# Reading a nanobody interface against an excisionase

The target is an excisionase from Pseudomonadota: MAARFVRIAKFCEDTGYTVSAVETKIARGVWIEGREWILAPDNNRFIDMEGFNRWVAKQHPEVLGPVATA

The starting nanobody, numbered sequentially like the target, is: QVQLVESGGGPVEAGGSLRLSCAASGRVLRMFLGAWFRQAPGKEREFLSVLFVDIPLESIADSVKGRFTMSRDPAKITVYLQMNGLKPEDTAVYYCAAIHLLEDDPDEFGDTYLDWGQGTQVTVSS

Here is the predicted structure of the unmutated complex.
């Protein structure tokens, strides 16, 4: 039971990231709107857990093997 | 520094089973991904499996599909490789890898880190 889109506070609770670390990655363009996070119509920001996990994997491509790159 | 420690290897007869485990030690806050590889003598390191902790995404190499299964302990920073129907050609050093977040990084930008274990020997006799 894992939501694809989670509020930043929930993301931090689940992963251990600080809110500051998340805000820095968004502000510096390390995480890109539409890839790792989205802006909801009410102006709340949500992390795309699939986008985040793809970003994590891309930082360390050597562990993905040929099958995981598809 | 984080250390990944593999265990559960050893000698086993063909057709047998082993369960390998890989535990992180040190100041690991969260594991995002675990993976298993192996390297037989004289061969390149071979990908076996990868498991993402927070999304339903995993992969396993065709060479071991149906025989090997990866899992994790959600309460601990530990991943497992269940190996069934072992064959002599499965003889290799088995390595785990993990991508994780460090606890001692409070002012950092939340960078992720890759660590490898030192390996555990699996020897399958015919």
């Amino acid at each position: 039971m894992a939501a694809r889109f989670v509020r930043i506070a929930k993301f931090c609770e689940d992963t251990g990231y600080t809110v500051s670390a998340v805000e820095t990655k968004i502000a510096r363009g390390v995480w890109i709107e539409g890839r790792e996070w989205i802006l909801a119509p009410d102006n709340n920001r949500f992390i795309d857990m699939e986008g985040f996990n793809r970003w994590v994997a891309k930082q360390h491509p050597e562990v993905l093997g040929p099958v995981a790159t598809a | 520094q984080v250390q990944l420690v593999e265990s559960g290897g050893g000698p086993v007869e063909a057709g047998g089973s082993l369960r390998l485990s890989c535990a992180a030690s040190g100041r690991v806050l969260r594991m995002f991904l675990g993976a298993w590889f192996r390297q037989a003598p004289g061969k390149e390191r071979e990908f076996l499996s990868v498991l993402f902790v927070d999304i339903p995404l995993e992969s396993i190499a065709d060479s071991v599909k149906g025989r090997f299964t990866m899992s994790r302990d959600p309460a601990k920073i530990t991943v497992y490789l269940q190996m069934n129907g072992l064959k002599p050609e499965d003889t290799a050093v088995y390595y785990c890898a993990a991508i994780h977040l460090l606890e001692d990084d409070p002012d950092e930008f939340g960078d992720t880190y890759l660590d490898w274990g030192q390996g555990t020997q699996v020897t399958v006799s015919s």

All structures and binding outcomes here come from computation, and none has been measured.

## 1. Thr112 to serine

The binder's Thr112, in CDR3, hydrogen-bonds to target His60, partly through its backbone. What does serine in place of Thr112 do to predicted affinity?

It lowers it sharply, leaving no reliable bound pose. Serine keeps the hydroxyl but lacks threonine's methyl group, which suggests that nonpolar bulk matters here.

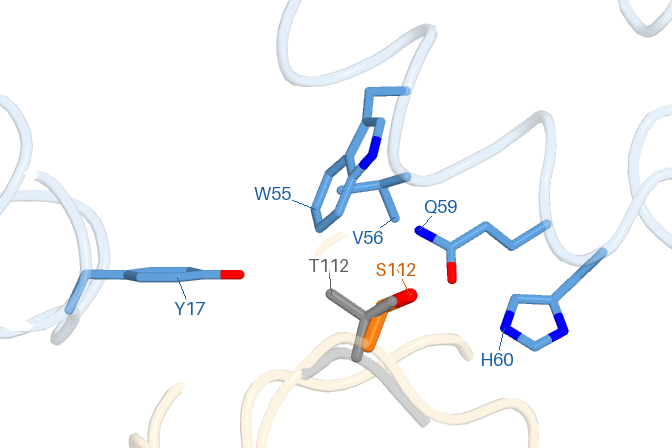
Serine in place of Thr112 near target Tyr17, Trp55 and His60, with the old side chain gray, the new one orange and target residues blue. Throughout, dashed lines are the polar contacts of just the one model drawn; the description keeps to bonds found in a majority of the models.

## 2. Phe109 to valine

Phe109 in CDR3 rests against target Thr24 and Arg28, and its backbone hydrogen-bonds to Lys25. Does valine in place of Phe109 favour or disfavour binding?

It disfavours predicted binding. Valine keeps the backbone bond and leans on Lys25, but loses Thr24 and Arg28, which may be costly in this parent sequence.

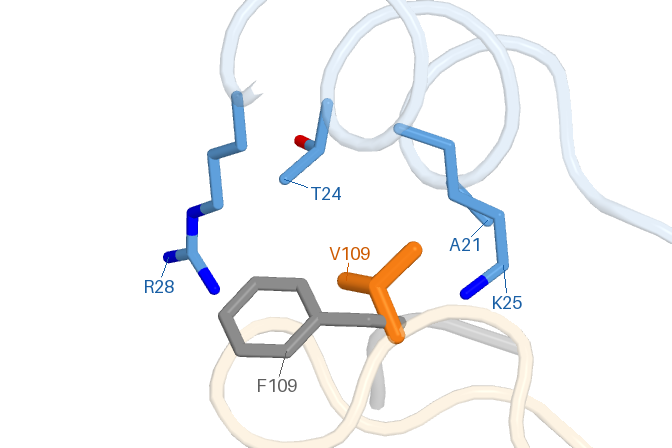
Valine in place of Phe109, with target Thr24, Lys25 and Arg28.

## 3. Thr112 to leucine

Consider leucine in place of Thr112, the hydrogen-bond partner of target His60. Does it raise, lower or preserve binding?

It raises predicted binding, and this mutant becomes the parent sequence. Leucine nestles against target Tyr17, Trp55 and Val56. Covering that hydrophobic patch apparently outweighs losing the His60 bonds and a contact between binder Ile99 and target Val63.

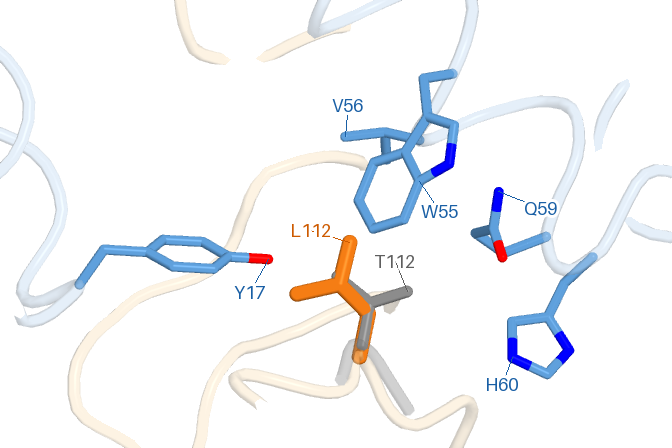
Leucine in place of Thr112, with target Tyr17, Trp55, Val56 and His60.

## 4. Arg30 to glutamine

Arg30 in CDR1 hydrogen-bonds to the backbone of target Asp14 and lies against Thr15. Does glutamine in place of Arg30 undermine what the parent sequence does well?

No, it keeps pace in the prediction, though it is not carried forward. Glutamine only grazes both residues, so arginine's contacts seem dispensable.

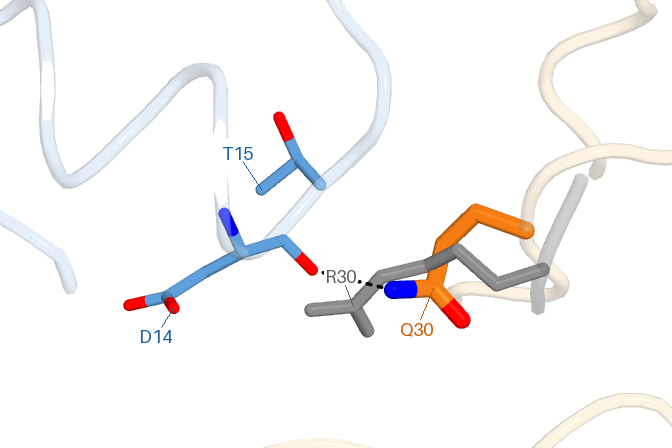
Glutamine in place of Arg30, with target Asp14 and Thr15.

## 5. Phe32 to tryptophan

Phe32 in CDR1 sits among target Thr15, Tyr17, Phe52 and Val56. What does tryptophan in place of Phe32 do to affinity?

Predicted affinity falls steeply, and no dependable pose emerges. The double ring is probably too large for this pocket.

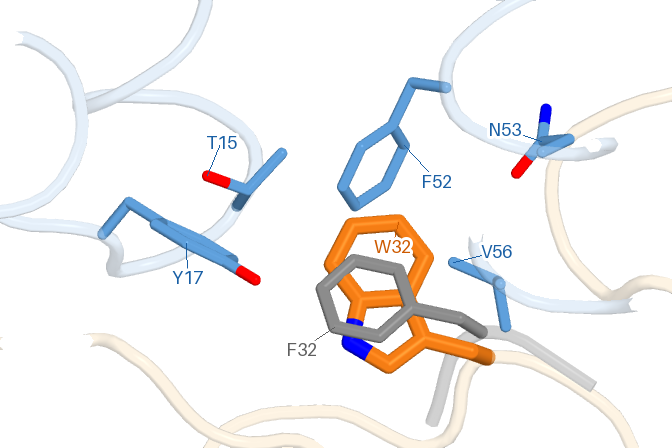
Tryptophan in place of Phe32, with target Thr15, Tyr17, Phe52 and Val56.

## 6. Ile99 to serine

Ile99 in CDR3 presses against target Val56 and His60. Is binding favoured or disfavoured by serine in place of Ile99?

It is strongly disfavoured in the model, which settles on no convincing pose. A small polar side chain likely leaves a gap where isoleucine shields Val56 from water.

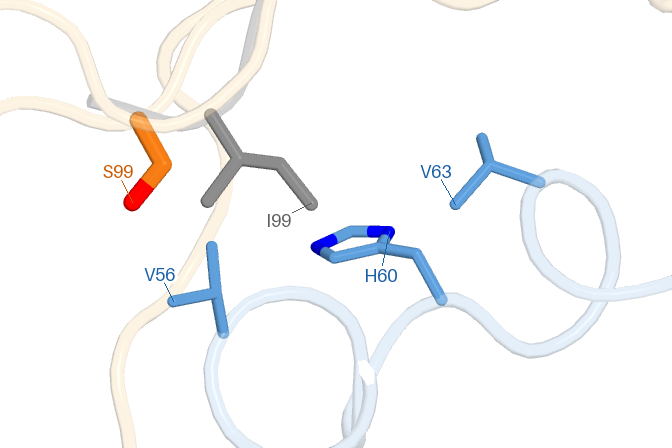
Serine in place of Ile99, with target Val56, His60 and Val63.

## 7. Leu101 to alanine

Leu101 in CDR3 covers target Gly16 and Tyr17. Consider alanine in place of Leu101: does binding rise, fall or hold?

Predicted binding falls. Alanine makes no lasting contact, and binder Phe109 takes over Gly16 and Tyr17. Binder Lys76 gains a hydrogen bond to the target, but Phe32 leaves Thr15, Gly110 loses its backbone bond to Tyr17, and Asp111 loses its salt bridge to Lys25. Leucine seems to hold the loop in position.

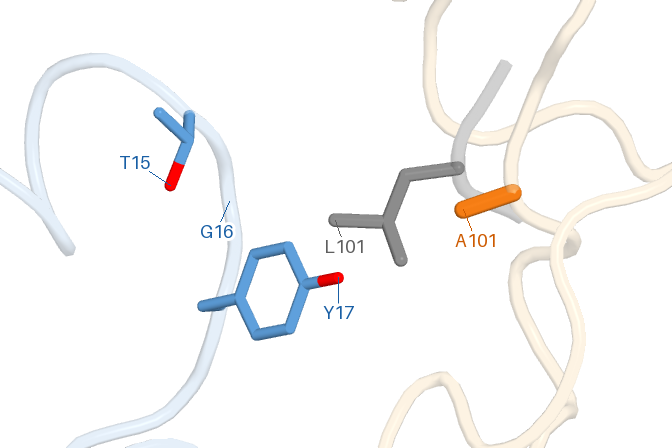
Alanine in place of Leu101, with target Gly16 and Tyr17.

## 8. Ile55 to leucine

Ile55 in CDR2 touches target Met49 and Asn53. Does leucine in place of Ile55 undermine the parent sequence's fit?

Yes, it weakens predicted binding. Leucine keeps Asn53 but misses Met49. The two side chains are isomers, so the position of the branch probably matters.

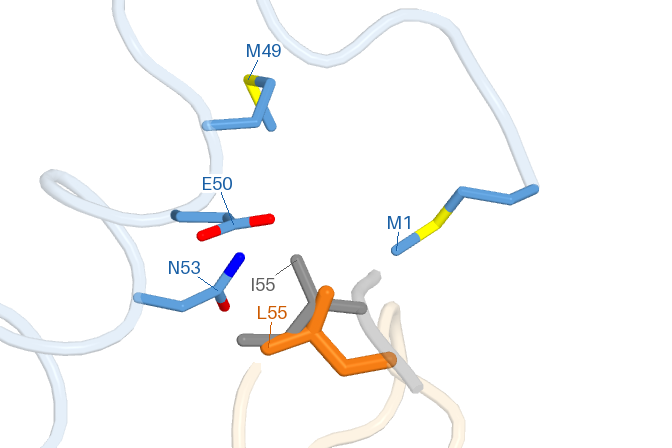
Leucine in place of Ile55, with target Met49 and Asn53.

## 9. Asp54 to arginine

Asp54 in CDR2 just brushes target Met49 and Asn53. What happens to affinity with arginine in place of Asp54?

The computed affinity drops. Arginine reaches the backbone of target Asp14, but the salt bridge from binder Asp111 to target Lys25 disappears. The new hydrogen bond may pull the binder away from a better placement.

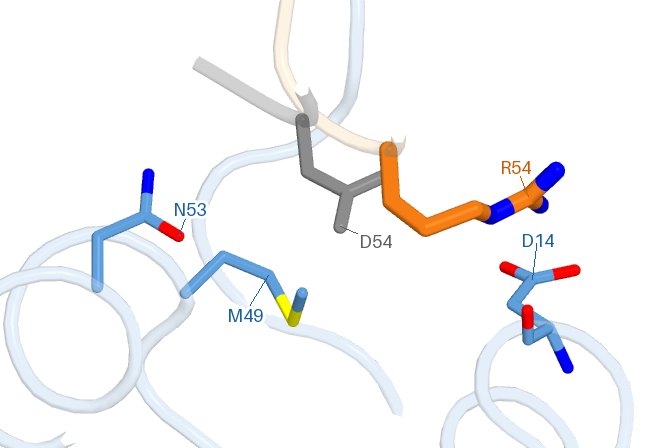
Arginine in place of Asp54, with target Asp14, Met49 and Asn53.

## 10. Phe109 to threonine

In the current parent sequence, Phe109 makes only its backbone bond to target Lys25. Does threonine in place of Phe109 favour or disfavour binding?

It favours predicted binding, and the substitution joins Leu112 in the parent sequence. The backbone bond stays and nothing is added, so contacts do not explain the gain. A polar group may suit a position whose ring no longer covers the target. Similarly sized valine fared worse, but it replaced a ring that was still engaged.

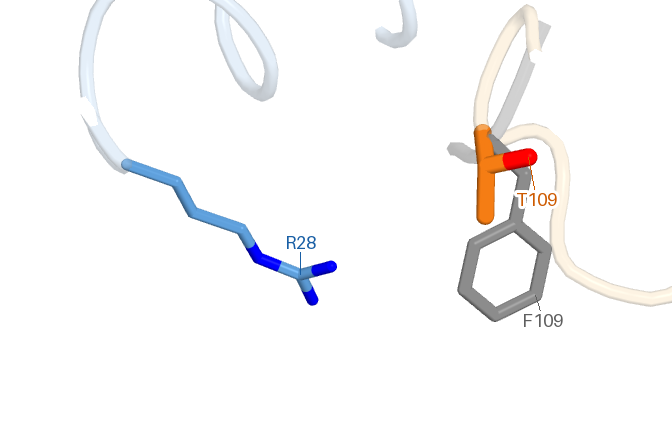
Threonine in place of Phe109, with target Arg28.

## 11. Phe32 to tyrosine

Consider tyrosine in place of Phe32, in the pocket of target Thr15, Tyr17, Phe52 and Val56. Is binding raised, lowered or preserved?

It is lowered in the prediction. Tyrosine keeps all four contacts and adds a hydrogen bond to the Thr15 backbone. That bond may not repay the cost of fitting a hydroxyl into a snug, largely nonpolar site.

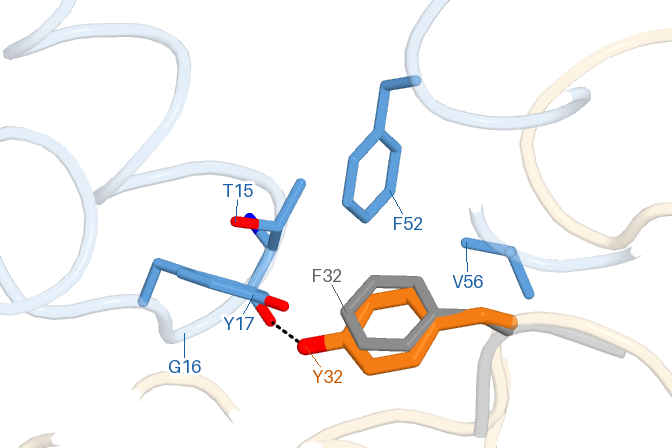
Tyrosine in place of Phe32, with target Thr15, Tyr17, Phe52 and Val56.

## 12. Arg30 to histidine

Arg30 still bonds to the backbone of target Asp14 and touches Thr15. Does histidine in place of Arg30 undermine the parent sequence?

No, it builds on it, improving predicted binding, and His30 is carried forward. Histidine makes the same contacts, so they alone cannot explain the gain. Its compact ring may hold them with less loss of freedom than flexible arginine, whereas glutamine hardly makes them.

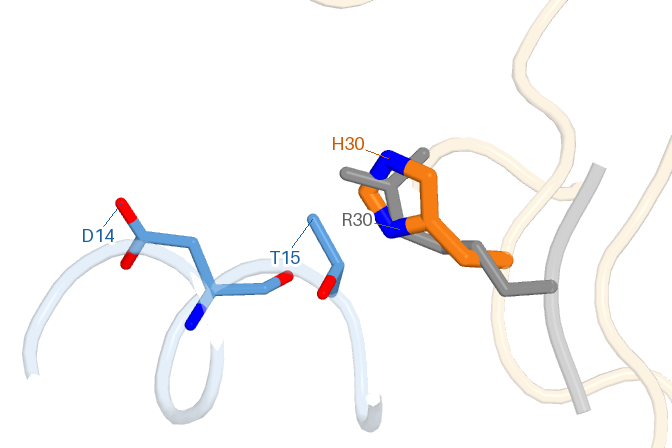
Histidine in place of Arg30, with target Asp14 and Thr15.

## 13. Glu108 to serine

Glu108 in CDR3 hydrogen-bonds to target Thr18. What does serine in place of Glu108 do to affinity?

It reduces the modelled affinity. Serine only skims target Tyr17, Ala21 and Lys25, and is probably too short to reach Thr18. A new backbone bond from binder Leu112 to target His60 does not compensate.

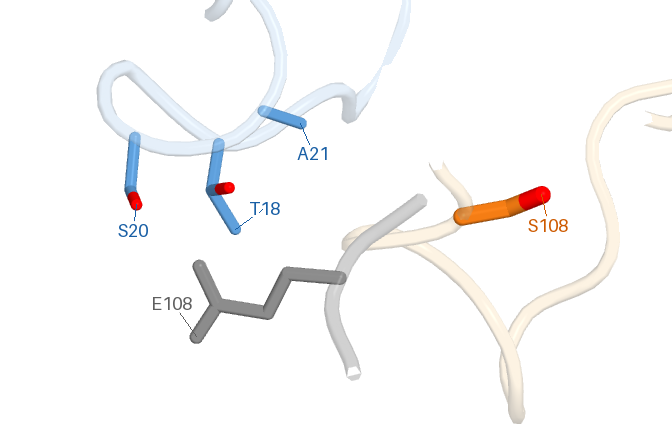
Serine in place of Glu108, with target Thr18, Ser20 and Ala21.

## 14. Gly110 to isoleucine

The backbone of Gly110 in CDR3 hydrogen-bonds to target Tyr17. Does isoleucine in place of Gly110 help or hinder binding?

It greatly hinders predicted binding. Isoleucine makes only glancing contact with target Lys25, Trp55 and Gln59. Binder Glu108 pairs with target Arg28, but the Tyr17 bond and Asp111's salt bridge are gone. The loop likely needs glycine's small size or backbone flexibility.

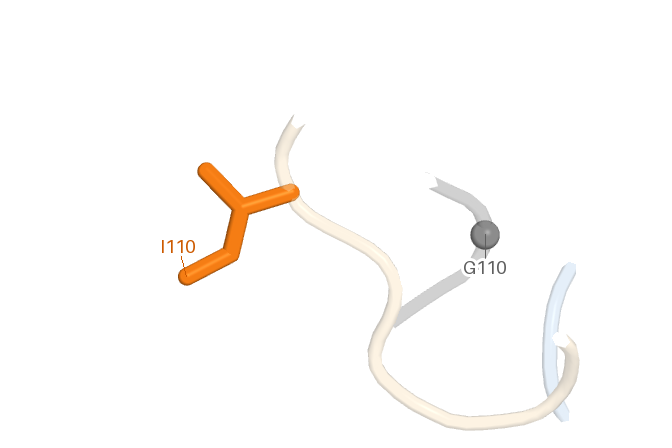
Isoleucine in place of Gly110, with the old binder overlaid on the new pose.

## 15. Leu101 to threonine

Consider threonine in place of Leu101, which lies over target Gly16 and Tyr17. Does it raise, lower or preserve binding?

It lowers predicted binding. Threonine scarcely reaches Tyr17, and Asp111's salt bridge is lost again, although binder Glu108 and Leu112 gain packing against target Thr18 and Gln59, respectively. As with alanine, a shorter side chain seems unable to anchor the loop.

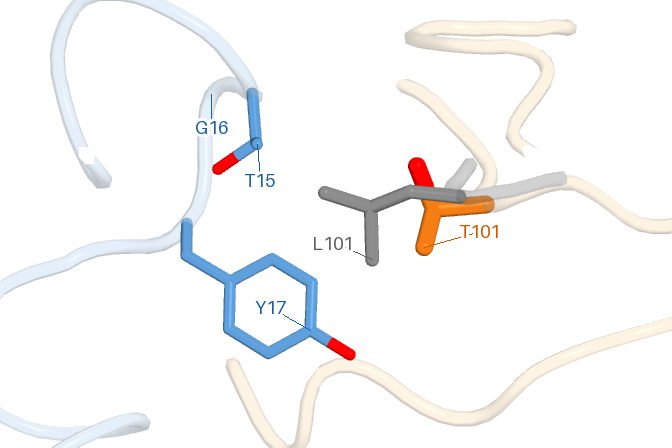
Threonine in place of Leu101, with target Gly16 and Tyr17.

## 16. Phe32 to leucine

Phe32 contacts target Thr15, Tyr17, Phe52 and Val56. Does leucine in place of Phe32 undermine that fit?

Yes, and the predicted loss is large. Leucine keeps three partners but misses Tyr17, and a new bond from binder Lys76 to the backbone of target Asp14 is no remedy. Together with tryptophan and tyrosine, this suggests a pocket closely matched to a plain phenyl ring.

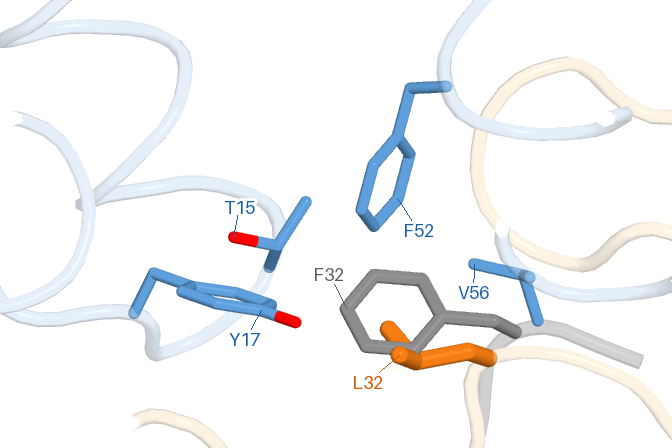
Leucine in place of Phe32, with target Thr15, Tyr17, Phe52 and Val56.

## What the predictions favour

The best design carries His30, Thr109 and Leu112: QVQLVESGGGPVEAGGSLRLSCAASGRVLHMFLGAWFRQAPGKEREFLSVLFVDIPLESIADSVKGRFTMSRDPAKITVYLQMNGLKPEDTAVYYCAAIHLLEDDPDETGDLYLDWGQGTQVTVSS

It is predicted to bind far better than the starting nanobody, with moderate confidence in the interface.

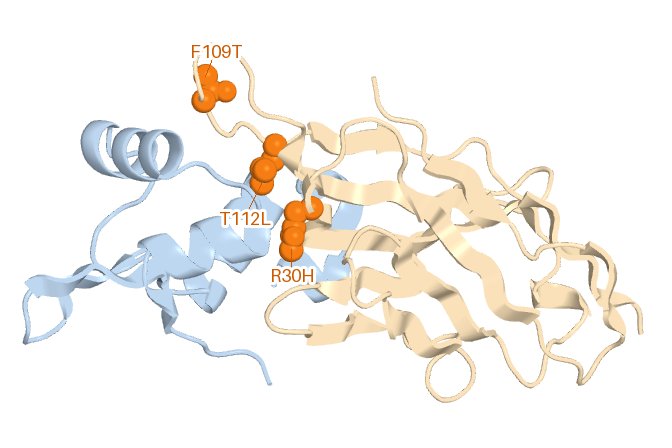
The final complex, with the target pale blue, the binder pale orange and the substituted side chains as orange spheres.

The predictions favour well-fitted hydrophobic side chains around target Tyr17, Phe52, Trp55 and Val56: binder Phe32, Ile99, Leu101 and Leu112. Nearby, Ile55 suits target Met49. Binder Phe37, Phe47 and Leu114 cover the target around Val63 and Leu64, though none is tested here.

Among the polar contacts, the models favour binder His30 beside target Asp14, Glu108 reaching Thr18, and Thr109, alongside Leu112, bonding to Lys25 through its backbone. They also favour keeping Gly110 against target Tyr17 and the salt bridge from Asp111 to target Lys25, which several weaker mutants lose.

They disfavour resizing Phe32 or adding a hydroxyl to it, shrinking the hydrophobic anchors, adding bulk at Gly110 and putting arginine at position 54. An extra hydrogen bond is no guarantee of a predicted gain, particularly when it disturbs contacts already in place.